User: The target is a U2A'/phosphoprotein 32 family A C-terminal domain-containing protein, with this sequence: MLESLEGIEENPKLRVLDISNNKVSSLKGLGGLKELEEVWASYNLIADFGDVEKELKDKENLNTVYFEGNPLQLRGPALYRNKVRLALPQVKQIDATFVRV

The starting design is a 91-residue minibinder: MEFRRLPGGIVVVEDVDPNGRVYMFVAQVPEEHVDIVEELVNRFREKLDELREKTLNEEDPERREELEEEYEELRAEFRQKFYDLALELNQ

Backbone model:
């Protein structure tokens, strides 16, 4: 199962990254993807909201993220959506549910 | 639709839809089974490439939108089969 994203991207025009159903625990390796609009990362091992903020906050076009089924969500489902919104204020959709404006 | 294999059985699929939007799907499978994933990708690449050309050549905006939806549905079918196959191969 995929554990690391380093070395996978070669196209800076990438808009939708889908890494669902892997064993990724770190979002490191996405630094060159300035046009990224969607990250589909359901059912991985992402646990650290600090990593999410650090690696994705500068993606100005990022509007959609899926983190359902990660420790981020499973360990604290009641606060999960608010913590994603705080880490990534630019997103408009978290999982299948739009963010209320 | 393009397929890349990386060391350790990492498979990377890149697709560009008729509107130029770039998608990437990533999984890891046992290296001895990477060819099975490539066969799936080749089947969908043939269909998606044909549909992409048809969509790019369509001049009627309403018909083009219908073809774009058909493209999205076919890519979604690919996505489902791609991750299902990766799961199966890792059992």
């Amino acid at each position: 199962m995929l554990e690391s994203l380093e070395g996978i991207e070669e196209n800076p025009k990438l808009r939708v990254l889908d890494i669902s159903n892997n064993k990724v625990s770190s979002l490191k390796g996405l630094g060159g993807l300035k046009e990224l609009e969607e990250v589909w990362a359901s059912y991985n091992l992402i646990a650290d909201f600090g990593d999410v903020e650090k690696e994705l906050k500068d993606k100005e076009n990022l509007n959609t993220v899926y983190f359902e089924g990660n420790p981020l969500q499973l360990r604290g489902p009641a606060l999960y959506r608010n913590k994603v919104r705080l880490a990534l204020p630019q997103v408009k959709q978290i999982d299948a549910t739009f963010v209320r404006v | 639709m393009e397929f890349r294999r990386l060391p350790g059985g990492i498979v990377v699929v890149e697709d560009v839809d008729p509107n130029g939007r770039v998608y990437m799907f990533v999984a890891q499978v046992p290296e001895e089974h990477v060819d099975i994933v490539e066969e799936l990708v080749n089947r969908f690449r043939e269909k998606l490439d044909e549909l992409r050309e048809k969509t790019l050549n369509e001049e009627d905006p309403e018909r083009r939108e219908e073809l774009e939806e058909e493209y999205e549905e076919l890519r979604a079918e690919f996505r489902q089969k791609f991750y299902d196959l990766a799961l199966e191969l890792n059992q």

How does it sit on the target?

Reply: The binder's third strand pairs with the target's backbone from Arg15 to Asp18. Its Val22, Met24 and Val26 lie along a mostly greasy patch that includes the target's Leu2, Ile8, Leu14, Leu17 and Ile19. From the binder's second helix, Arg79 and Tyr83 reach the target's Asp18.

All structures and outcomes here are model predictions, untested by experiment. Each mutant is compared with the parent sequence, the best design so far, and replaces it only if predicted to be better.

User: Does mutating the binder's valine 26 to isoleucine gain or lose affinity?

Reply: Neither, by prediction, so the parent sequence stays. Ile26 keeps valine's backbone hydrogen bonds and its contacts with the target's Leu2, Ile8 and Ile19, and also reaches Leu17. The extra carbon seems to fit without adding much.

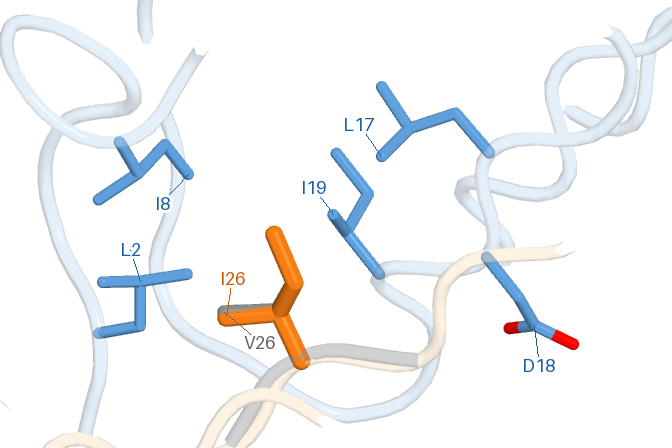
Valine 26 to isoleucine, with the old side chain gray, the new one orange, and the target's Leu2, Ile8, Leu17 and Ile19 blue. Throughout, dashed lines are the polar contacts of just the one model drawn; some don't hold up in repeat predictions, and the text doesn't count them.

User: Are glutamate 14 to alanine, methionine 24 to isoleucine and alanine 27 to leucine together expected to increase affinity?

Reply: No, a large decrease is expected. In the parent sequence, Glu14 hydrogen-bonds to the target's Asn11, Met24 rests on its Leu14 and Leu17, and Ala27 grazes its Asn22. The mutant cannot be placed reliably, and this result alone does not single out a mutation.

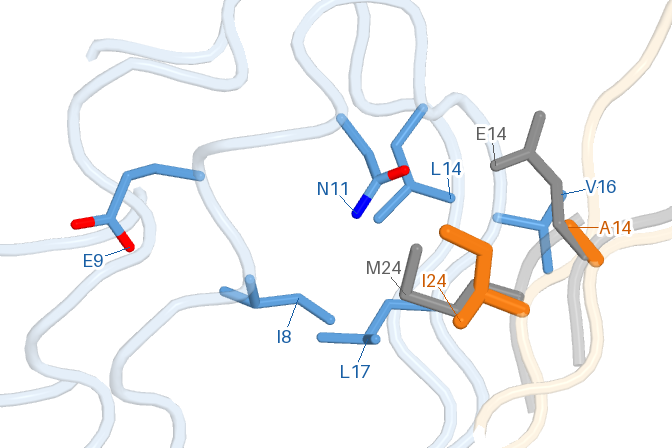
Methionine 24 to isoleucine and glutamate 14 to alanine, with the target's Asn11, Leu14 and Leu17.

User: What happens to binding with glutamate 14 to tyrosine?

Reply: It is predicted to weaken. On the binder's second strand, Tyr14 trades the hydrogen bond to the target's Asn11 for one to Glu9. The binder's Arg4 and Gln28 also each lose a bond to the target's backbone, so the ring may unsettle the fit.

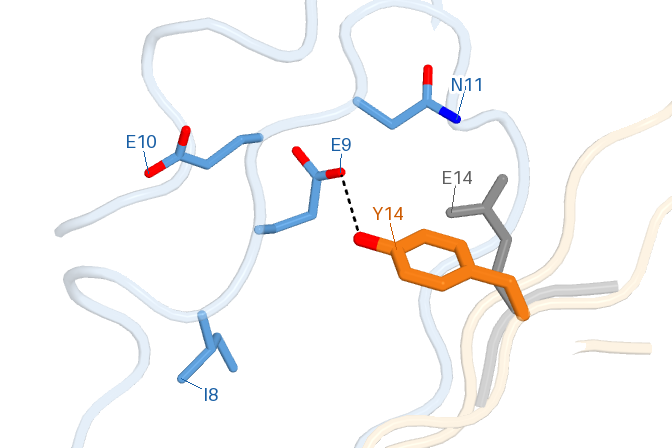
Glutamate 14 to tyrosine, with the target's Glu9 and Asn11.

User: Do arginine 4 to isoleucine, tyrosine 23 to methionine and glutamine 28 to valine gain or lose affinity?

Reply: This mutant loses a great deal of predicted affinity. Ile4 gives up arginine's salt bridge to the target's Glu10 and hydrogen bond to the Ile8 backbone. Val28 still touches the target's Met1 and Leu2 but no longer bonds to their backbone, while Met23 keeps tyrosine's contact with the target's Val16. The missing polar bonds may matter, but their shares cannot be separated.

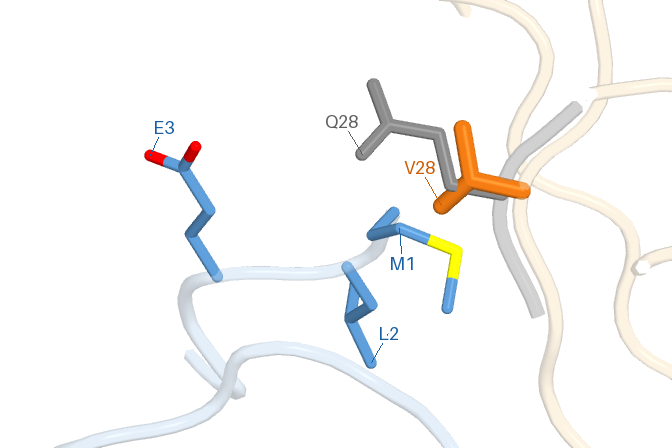
Glutamine 28 to valine, with the target's Met1 and Leu2.

User: Are glutamate 14 to isoleucine, valine 22 to isoleucine and tyrosine 83 to arginine expected to raise affinity?

Reply: No, a steep fall is expected. Ile14 and Arg83 make no lasting contact, giving up hydrogen bonds to the target's Asn11 and Asp18. Ile22 still lies against the target's Lys13 and Leu14 but loses its backbone pairing with Val16. Any of these could contribute.

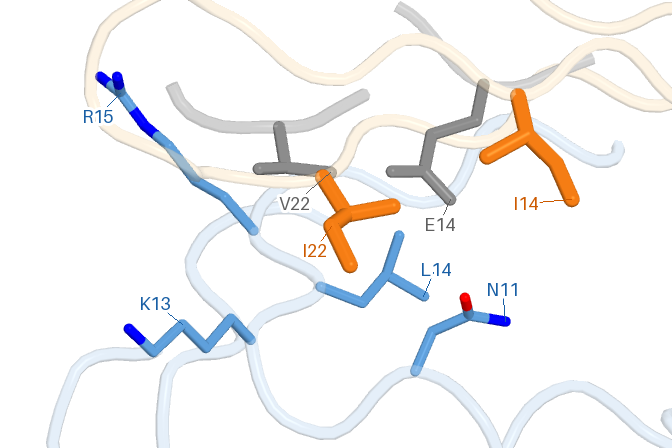
Valine 22 to isoleucine and glutamate 14 to isoleucine, with the target's Asn11, Lys13 and Leu14.

User: What happens with arginine 79 to tyrosine?

Reply: Predicted binding gets much weaker, and no dependable bound arrangement emerges. Arg79 forms a salt bridge with the target's Asp18, hydrogen-bonds to Ser20 and leans on Trp40. A neutral ring cannot supply the charge, which probably helps anchor the helix.

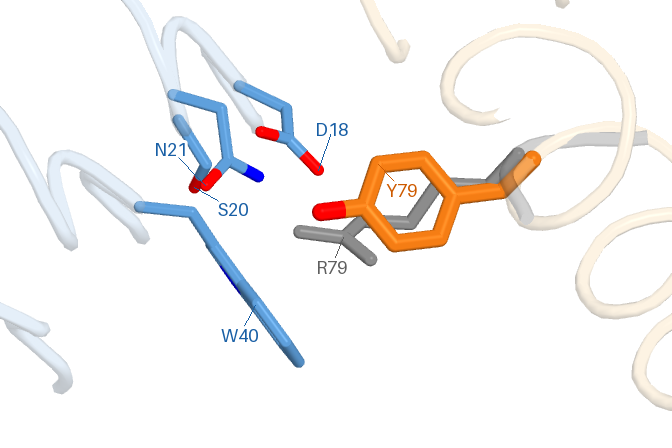
Arginine 79 to tyrosine, with the target's Asp18, Ser20 and Trp40.

User: Is affinity gained or lost with tyrosine 23 to phenylalanine, arginine 79 to tyrosine and tyrosine 83 to phenylalanine?

Reply: The prediction is a large loss, again without a trustworthy placement. The original residues touch the target's Val16 and Asp18, among others. Tyr79 alone is comparably damaging, so this says little about either phenylalanine.

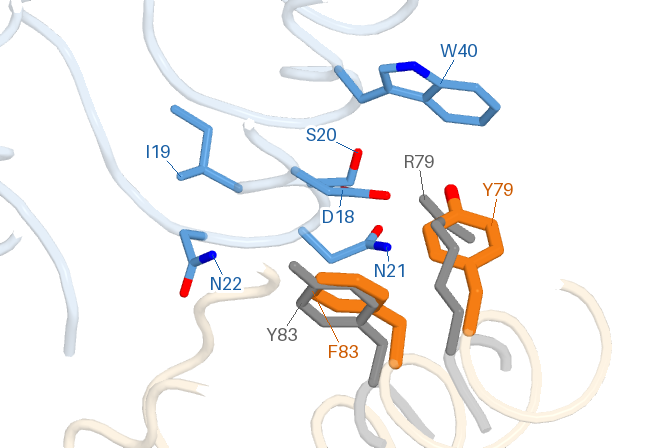
Tyrosine 83 to phenylalanine and arginine 79 to tyrosine, with the target's Asp18, Ser20 and Trp40.

User: Is methionine 24 to isoleucine alone expected to increase affinity?

Reply: No, a large decrease is expected. Ile24 keeps the strand pairing and the contacts with the target's Leu14 and Leu17, and also touches Glu9. The binder's Arg4 gains a salt bridge to that glutamate, but its Glu14 comes close to the same negative charge. That repulsion, or a poor fit for a side chain that branches near the backbone, may be the cost.

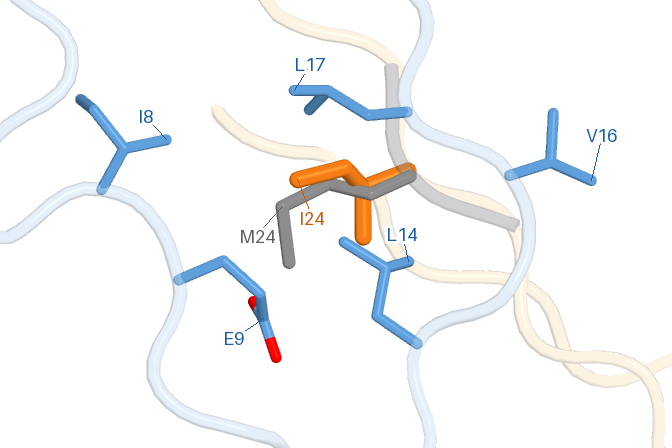
Methionine 24 to isoleucine, with the target's Glu9, Leu14 and Leu17.

User: What does arginine 21 to glutamine do to binding?

Reply: It becomes far weaker in the predictions. Gln21 still lies against the target's Arg15 but loses the salt bridges to Glu37 and Glu38. That acidic pair appears to need a positive partner at this end of the binder's third strand.

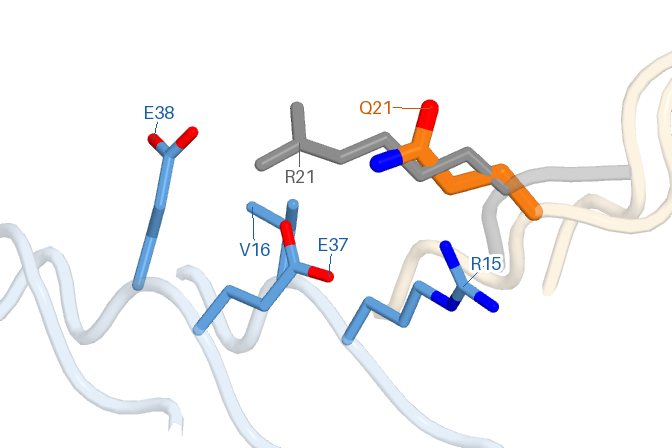
Arginine 21 to glutamine, with the target's Arg15, Glu37 and Glu38.

User: Do valine 26 to asparagine, alanine 27 to histidine and tyrosine 83 to asparagine gain or lose affinity?

Reply: They lose predicted affinity. Asn26 adds a hydrogen bond to the target's Asp18 backbone but lets go of Leu2. His27 gains a bond to the target's Asn22, while Asn83 loses tyrosine's hold on Asp18 and only brushes Asn21. The new bonds apparently do not repay the combined losses.

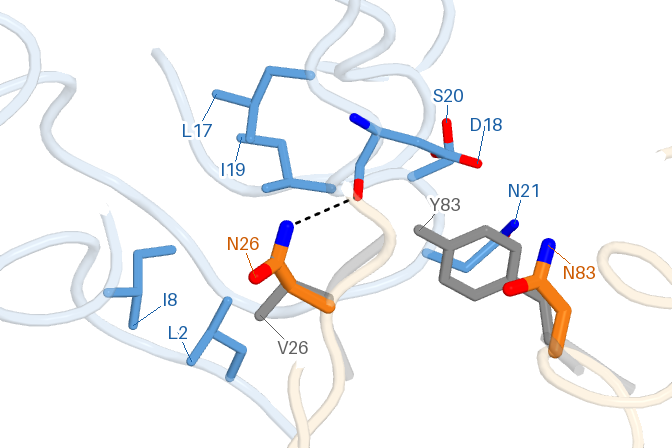
Valine 26 to asparagine and tyrosine 83 to asparagine, with the target's Leu2, Asp18 and Asn21.

User: Is valine 26 to asparagine by itself expected to increase affinity?

Reply: No, a decrease is expected. Asn26 again bonds to the target's Asp18 backbone and loses Leu2, and the binder's Met24 slips off the target's Leu17. A polar amide probably suits these greasy surroundings poorly.

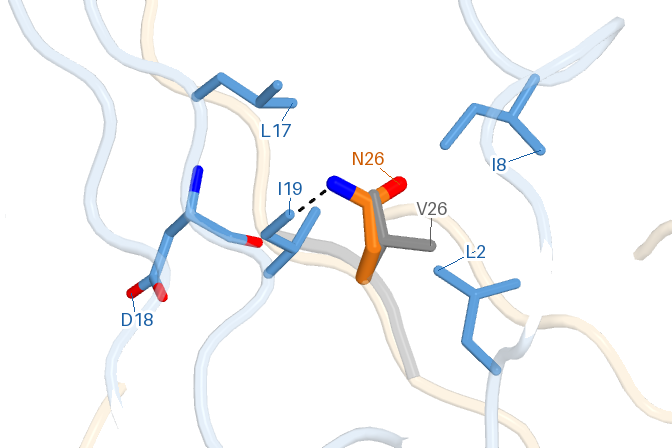
Valine 26 to asparagine, with the target's Leu2, Leu17 and Asp18.

User: What happens with glutamine 28 to isoleucine, arginine 79 to valine and asparagine 90 to tryptophan?

Reply: Modelled binding weakens sharply. Ile28 gains a backbone bond to the target's Asn22 but loses glutamine's bonds to Met1 and Leu2. Val79 hardly reaches the target's Asp18, and Trp90 finds no stable contact where asparagine grazes the target's Met1. Losing Arg79 is a plausible cause, though it is not isolated here.

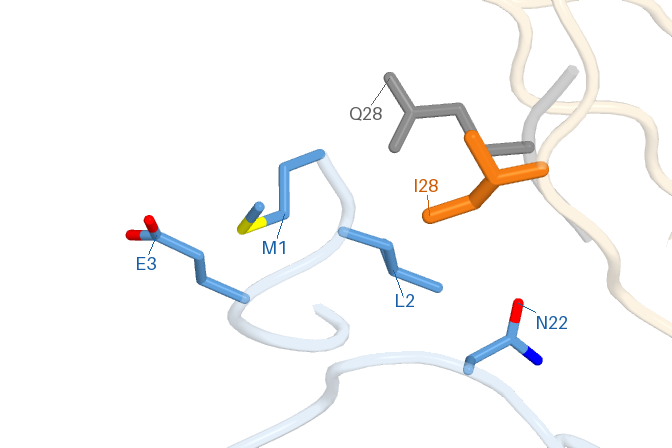
Glutamine 28 to isoleucine, with the target's Met1, Leu2 and Asn22.

User: Does valine 26 to phenylalanine gain or lose affinity?

Reply: It is predicted to lose heavily. Phe26 touches the same target residues as isoleucine does, but the binder's Arg4 and Leu6 lose contacts with the target's Ile8, and its Glu14 loses the bond to Asn11. The ring is probably too bulky and displaces the neighbouring strands.

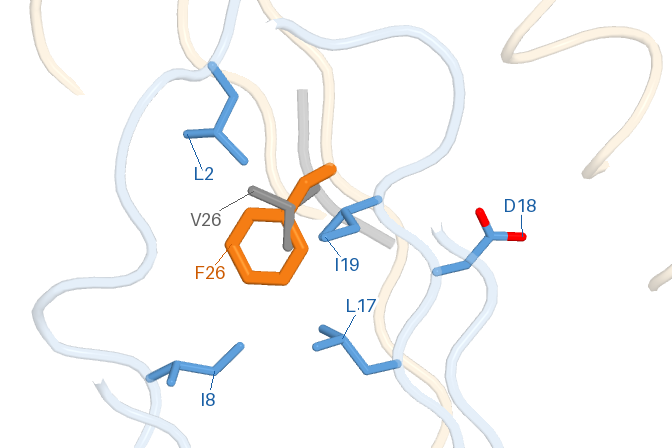
Valine 26 to phenylalanine, with the target's Leu2, Ile8, Leu17 and Ile19.

User: Is tyrosine 23 to phenylalanine expected to increase affinity?

Reply: No, a decrease is expected. Both rings rest on the target's Val16, so the contacts do not explain why removing the hydroxyl hurts.

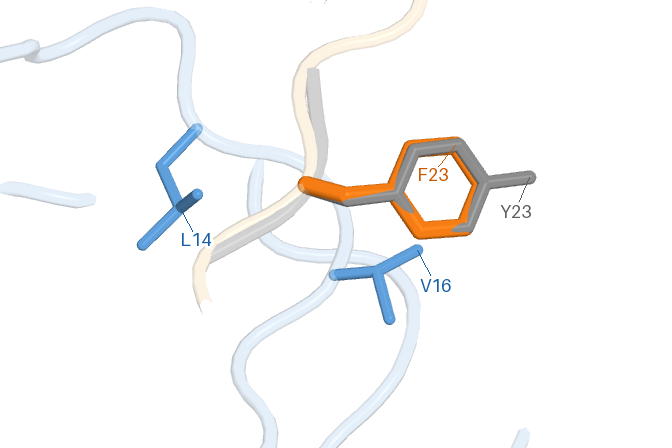
Tyrosine 23 to phenylalanine, with the target's Leu14 and Val16.

User: What happens with glutamate 14 to isoleucine alone?

Reply: Predicted binding weakens. Ile14 cannot hydrogen-bond to the target's Asn11 and merely skims Glu9, while the binder's Arg4 loses its bond to the target's Ile8 backbone. Tyr14 loses the same bonds, suggesting that glutamate helps hold this edge in place.

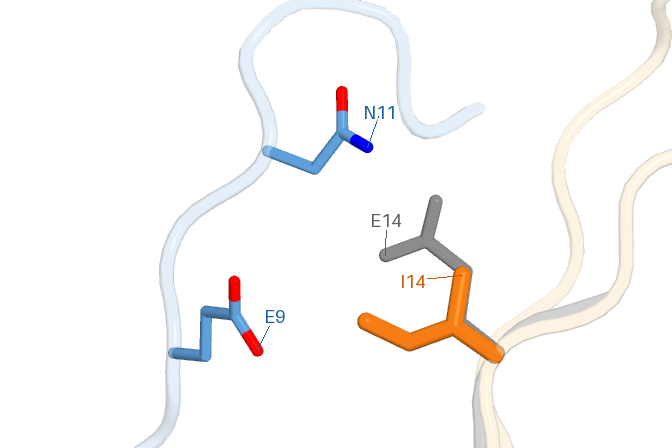
Glutamate 14 to isoleucine, with the target's Glu9 and Asn11.

User: Does leucine 6 to arginine gain or lose affinity?

Reply: Neither, as modelled, so it is not kept. On the binder's first strand, Arg6 retains leucine's contact with the target's Ile8 and bonds to the Gly7 backbone. The binder's Arg4 loses its bond to the Ile8 backbone, which may cancel the gain.

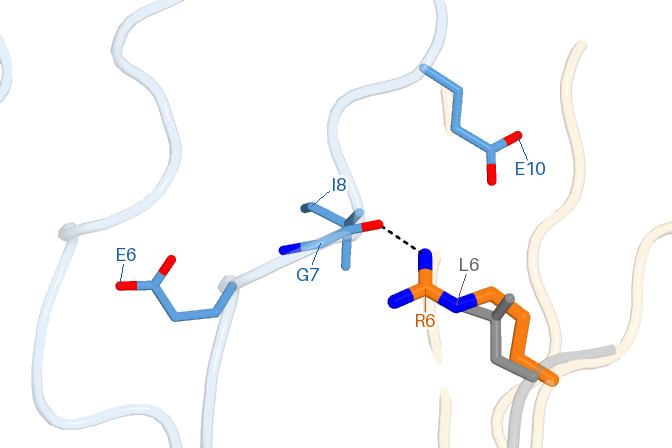
Leucine 6 to arginine, with the target's Gly7 and Ile8.

User: Is tyrosine 83 to phenylalanine alone expected to increase affinity?

Reply: Yes, an increase is expected, and this mutant becomes the parent sequence. Phe83 gives up the hydrogen bonds to the target's Asp18 but now lies against Ile19 and Ser20 as well as Asp18. Without its hydroxyl, the ring may settle more snugly, while the binder's Arg79 still meets the aspartate's charge.

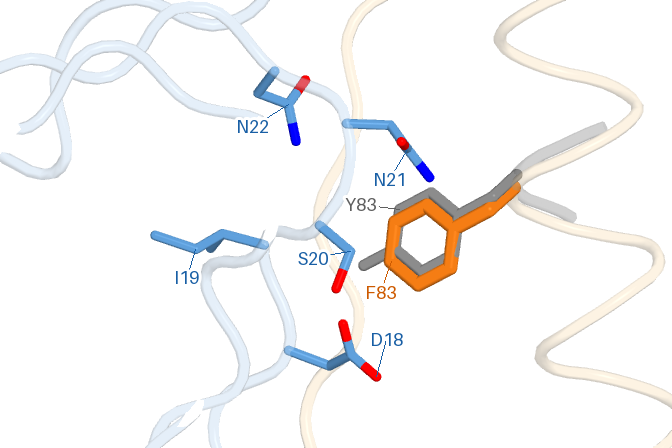
Tyrosine 83 to phenylalanine, with the target's Asp18, Ile19 and Ser20.

User: What happens with arginine 21 to lysine, methionine 24 to glutamine and valine 26 to isoleucine?

Reply: Predicted binding improves, and these mutations join Phe83 in the parent sequence. Lys21 preserves the salt bridges to the target's Glu37 and Glu38 and, like arginine, sits near the positive Arg15. Gln24 keeps the strand pairing and the target's Leu14 but releases Leu17, which Ile26 now reaches. The two may complement each other, but no single mutation can be credited, and Ile26 alone makes little difference in the starting design.

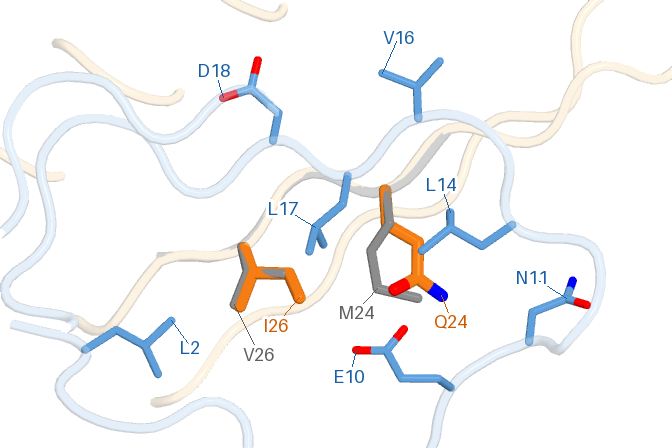
Valine 26 to isoleucine and methionine 24 to glutamine, with the target's Leu2, Leu14 and Leu17.

User: Which design is best overall, and what does this target want?

Reply: The best carries Lys21, Gln24, Ile26 and Phe83. It has a confidently modelled interface and is predicted to bind far better than the start. Its sequence is: MEFRRLPGGIVVVEDVDPNGKVYQFIAQVPEEHVDIVEELVNRFREKLDELREKTLNEEDPERREELEEEYEELRAEFRQKFFDLALELNQ

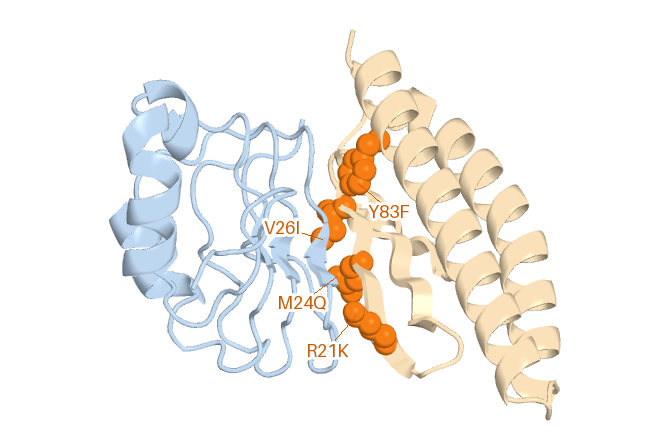
The final complex, with the target pale blue, the binder pale orange, and the side chains that differ from the start as orange spheres.

The predictions favor a binder strand paired with the target from Arg15 to Asp18, supported by positive side chains: lysine or arginine at binder position 21 for the target's Glu37 and Glu38, and arginine at 79 for its Asp18.

At binder position 26, they favor valine or isoleucine against the target's greasy patch, and at 83, phenylalanine over tyrosine. Position 24 accepts unbranched methionine, or glutamine alongside Lys21 and Ile26. Glu14, facing the target's Asn11, and Tyr23, on its Val16, are worth keeping, while position 6 takes leucine or arginine.

They argue against removing the charge at binder positions 21 or 79, against isoleucine at 24, and against asparagine or phenylalanine at 26. An added hydrogen bond or a larger side chain does not by itself improve predicted binding.